Scientist: A tyrosine sits among charged helical residues at this site on a MarR family DNA-binding transcriptional regulator from Eubacteriales.

The target sequence is: MPDMPVGILLAQIKQLQGRIIEKKLKAYSSQDLNGSQINILYQLWLEDNITISQLSTRTNLANTTLTTMLDRLEKQGQIIRHRNENNRREIRIQLTDSAKNLRKDSNLVLQEMHEINFNGFTNEEEDLVYSLLLRMKQNLENEDGIYGHKK

The starting 94-residue minibinder is: SLEAELATASAKRAVYLATIRFYATDTEGDAEEIYQELIKKSAERAGMDEEAAKKLVRDLMMGELAAVLSPQQLKFFQELAKELRKVLEERAKQ

How are its variants compared?

Colleague: The structures, and each change's effect on binding, are computed rather than measured. Each variant is compared with its parent, the best design so far.

Scientist: What do S10N and R13K do in the binder's first helix?

Colleague: S10 grazes target D127, while R13 forms a salt bridge with it and lies against target N123 and E126. The variant ranks far worse, with no reliable pose. Lysine keeps the charge but may lack the reach of arginine, though S10N could also be responsible.

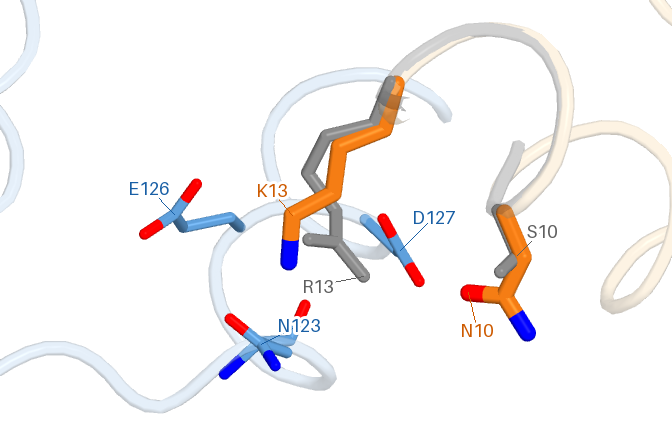
S10N and R13K laid onto the parent's pose, with old side chains gray, new ones orange, and target N123, E126 and D127 blue. Throughout, dashed lines are the polar contacts of just the one model drawn; only those that persist from model to model count as bonds in the text.

Scientist: And L17Y with Y23E, further along that helix?

Colleague: L17 rests on target H114, and Y23 on target R103 and N107. Predicted binding is far weaker, and the binder's placement is uncertain. Tyrosine may crowd the histidine, or glutamate may lose the packing a ring provides.

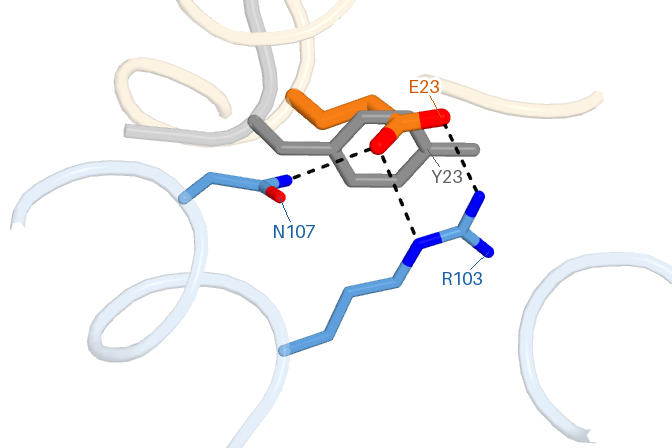
Y23E beside target R103 and N107.

Scientist: Suppose Y23E comes with M62N instead?

Colleague: M62, in the third helix, contacts target L46. This pair is also computed to be highly unfavorable, with no dependable complex. Both changes remove nonpolar surface, and a negative charge near target R103 apparently cannot compensate.

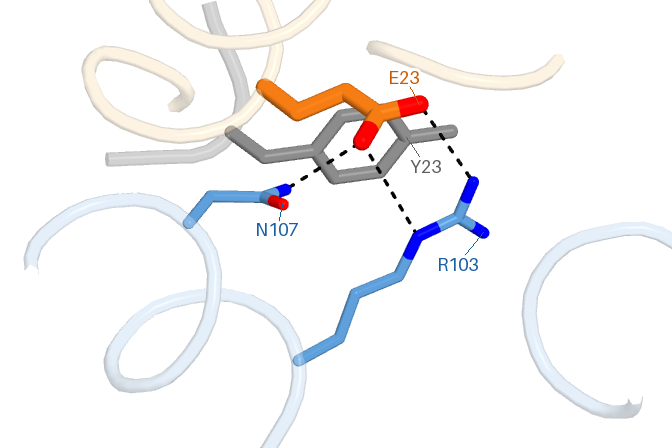
Y23E with target R103 and N107.

Scientist: What about G63Q alone?

Colleague: G63 is a loop residue that brushes target K137. The change is expected to reduce affinity sharply, and no clear pose emerges. The loop may need backbone angles that favor glycine, or lack room for a side chain.

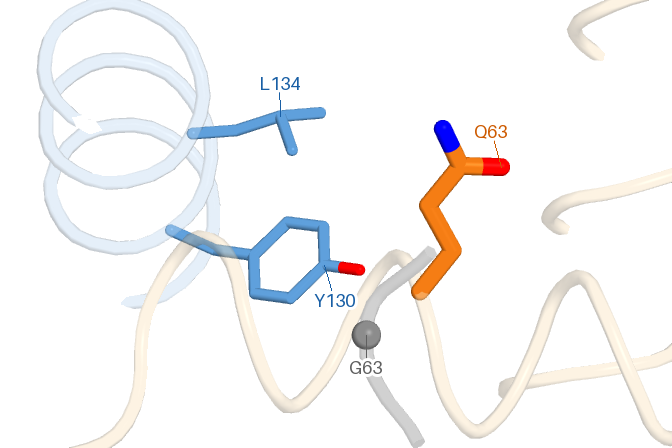
G63Q laid onto the parent's pose near target Y130 and L134.

Scientist: And L17H by itself?

Colleague: Replacing the leucine against target H114 ranks far worse and leaves the complex unresolved. Histidine is flatter and more polar, so this spot probably prefers leucine's shape and hydrophobicity.

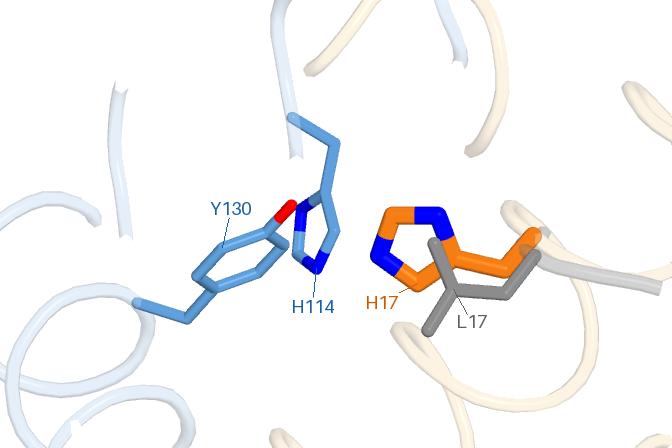
L17H near target H114 and Y130.

Scientist: How about A9K with M61I?

Colleague: A9, in the first helix, sits against target D127, and M61, in the third, against target L46. Predicted binding is much weaker, without a trustworthy pose. Lysine may be too large despite its complementary charge, or branched isoleucine may fit less well than flexible methionine.

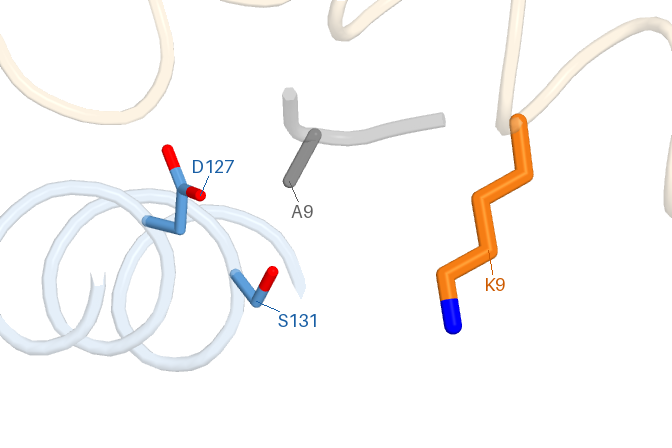
A9K laid onto the parent's pose near target D127 and S131.

Scientist: What happens with T27R and A66P in the loops?

Colleague: T27 lightly touches target K104, as A66 does target L134. The variant ranks better and becomes the parent. R27 makes no consistent contact, and P66 still only grazes L134, so contacts don't explain the gain. Proline might stiffen its loop in a useful shape.

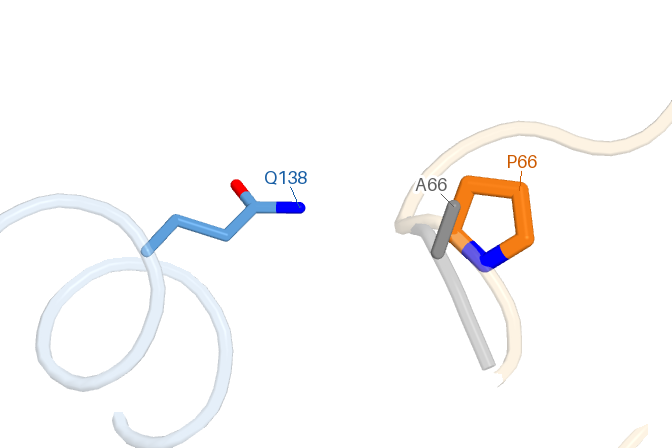
A66P near target Q138.

Scientist: What of E5R with E32D?

Colleague: E5, in the first helix, hydrogen-bonds to target S131 and forms a salt bridge with target R135. E32, in the second, pairs with target R103. The changes are computed to be strongly unfavorable, with no convincing pose. Arginine could repel R135, and the shorter aspartate might not reach R103.

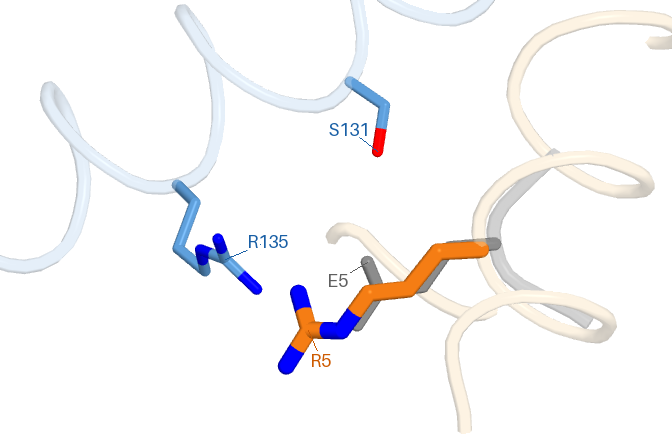
E5R beside target S131 and R135.

Scientist: And R21K with E64Q?

Colleague: R21, in the first helix, skims target Q111, while loop residue E64 has no steady partner. Predicted binding is far stronger, and both changes carry forward. K21 still skims Q111, Q64 brushes target K137, and binder R13 gains a hydrogen bond to target N123. E64 lies near target E141 in the starting model, so removing its charge may ease repulsion, but neither change is isolated.

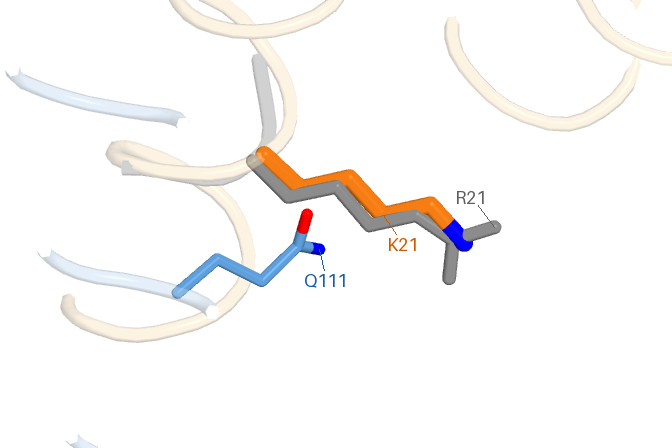
R21K beside target Q111.

Scientist: How do S10R and Q64D fare?

Colleague: S10 and Q64 have only glancing contacts, with target D127 and K137 respectively. The pair ranks far worse. R10 packs against D127 and forms a salt bridge, and D64 still brushes K137. However, binder E5 and R13 lose their hydrogen bonds to target S131 and N123, and binder A9 loses its packing on D127. The new bridge may displace its neighbors, or the restored negative charge at 64 may be costly.

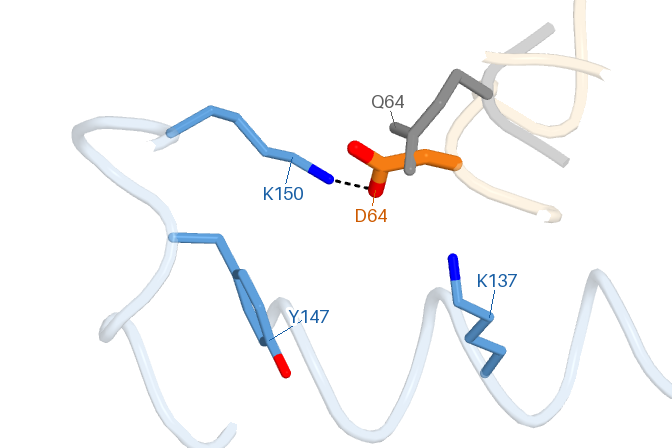
Q64D near target K137, Y147 and K150.

Scientist: What if L17H is combined with Q64V?

Colleague: That alters the contact with target H114 and the light touch on target K137. It is expected to reduce affinity greatly, and the pose is unreliable. L17H could account for this, given its earlier result, so valine's effect is unclear.

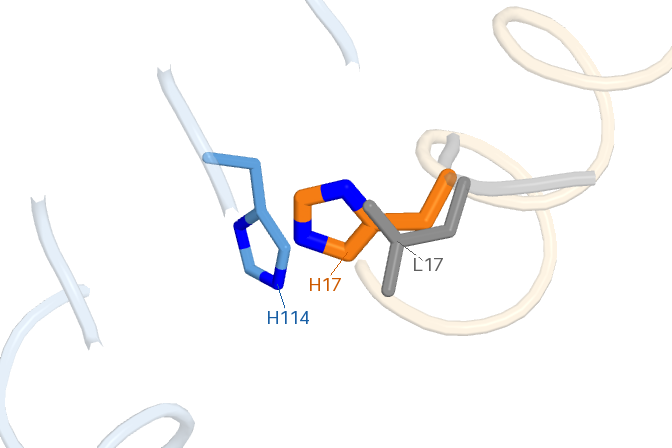
L17H beside target H114.

Scientist: And two amides, L17N and Y23Q?

Colleague: They replace the leucine on target H114 and the ring against target R103 and N107. Predicted binding is far weaker, with no well-defined complex. These polar side chains probably offer too little packing surface, though either could dominate.

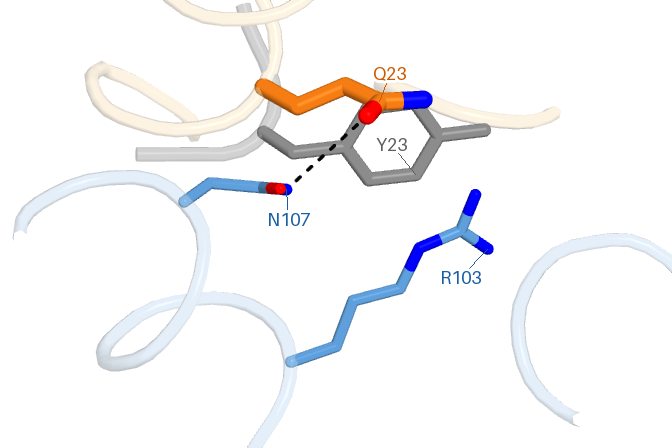
Y23Q beside target R103 and N107.

Scientist: What about Y23F with Q64E?

Colleague: The ring against target R103 and N107 loses its hydroxyl, and the residue brushing target K137 regains its charge. The variant ranks far worse and cannot be placed confidently. The hydroxyl may matter, or glutamate may undo the earlier gain.

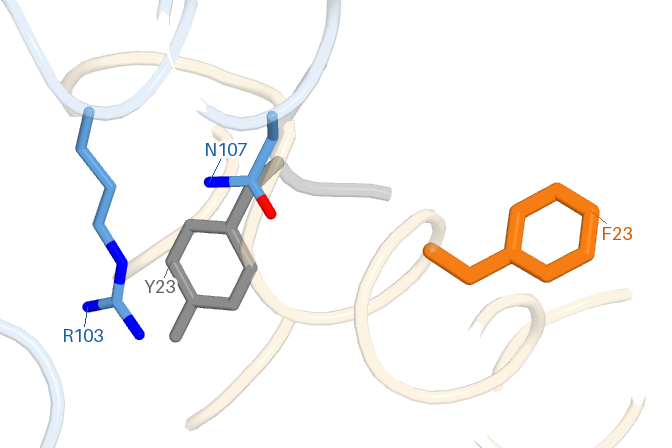
Y23F laid onto the parent's pose beside target R103 and N107.

Scientist: What does the reversion R27T do?

Colleague: R27 has no lasting contact with the target. Restoring threonine is computed to be favorable, and the change is kept. T27 grazes target K104 again, and binder R58 gains packing against target E47. This suggests that A66P drove the earlier paired gain, although the background now differs.

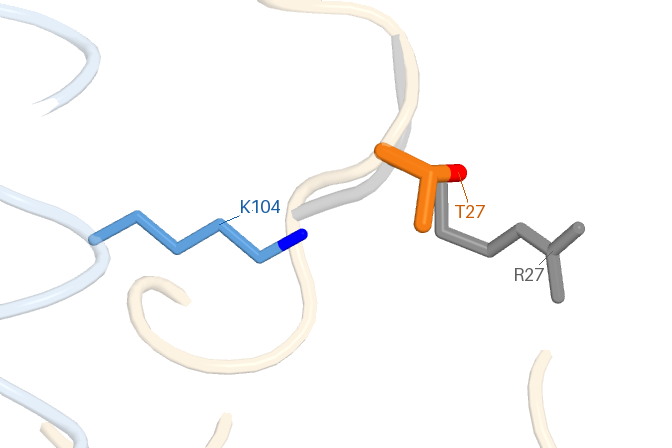
R27T beside target K104.

Scientist: And S10H with M62V?

Colleague: S10 skims target D127, and M62 lies against target L46 and target R58. Predicted binding is much weaker. H10 packs against D127 and hydrogen-bonds to it, while V62 contacts target Q43 instead. Binder K12 loses its hydrogen bond to target Y130, binder R13 its packing on target N123, and binder M61 its backbone hydrogen bond to target Y42. Valine may be too short, or added bulk at 10 may shift the helix.

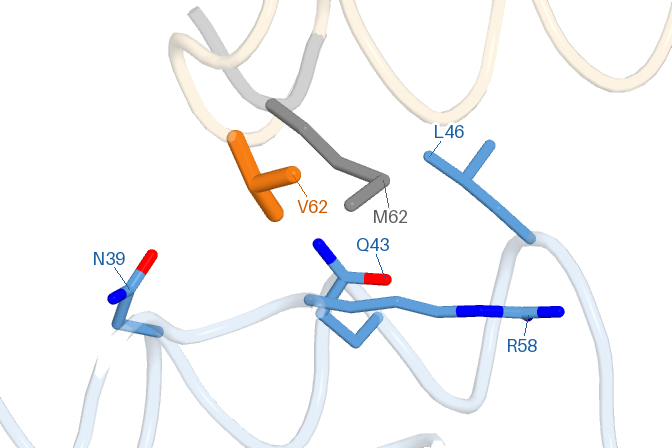
M62V near target N39, Q43, L46 and R58.

Scientist: Which design ranks best overall?

Colleague: The one carrying R21K, E64Q and A66P, which ranks far better than the start and has a confidently predicted interface.

Its sequence is: SLEAELATASAKRAVYLATIKFYATDTEGDAEEIYQELIKKSAERAGMDEEAAKKLVRDLMMGQLPAVLSPQQLKFFQELAKELRKVLEERAKQ

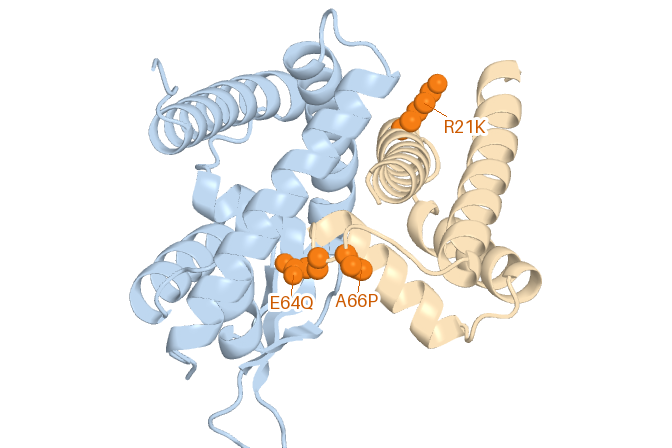
The final complex, with the target pale blue, the binder pale orange, and side chains differing from the start as orange spheres.

Scientist: So what does this target want from a binder?

Colleague: The predictions favor a first helix that starts with charged anchors: E5 for target S131 and R135, K12 for target Y130, and R13 for target D127, with L6 and small A9 packed among them. Further along come mostly nonpolar side chains: L17 against target H114, then I20, Y23 and A24 around target N107.

Elsewhere, they favor binder E32 and R58 pairing with target R103 and E47, and flexible M61 and M62 against target L46. The following loop does best with glycine at 63, whose backbone hydrogen-bonds to target K137, and probably with neutral glutamine at 64 and proline at 66.

Single changes argue against histidine at 17, glutamine at 63 and arginine at 27. Paired changes warn, less certainly, against enlarging S10, replacing Y23 or the methionines, altering the salt bridges, or putting an acid at 64.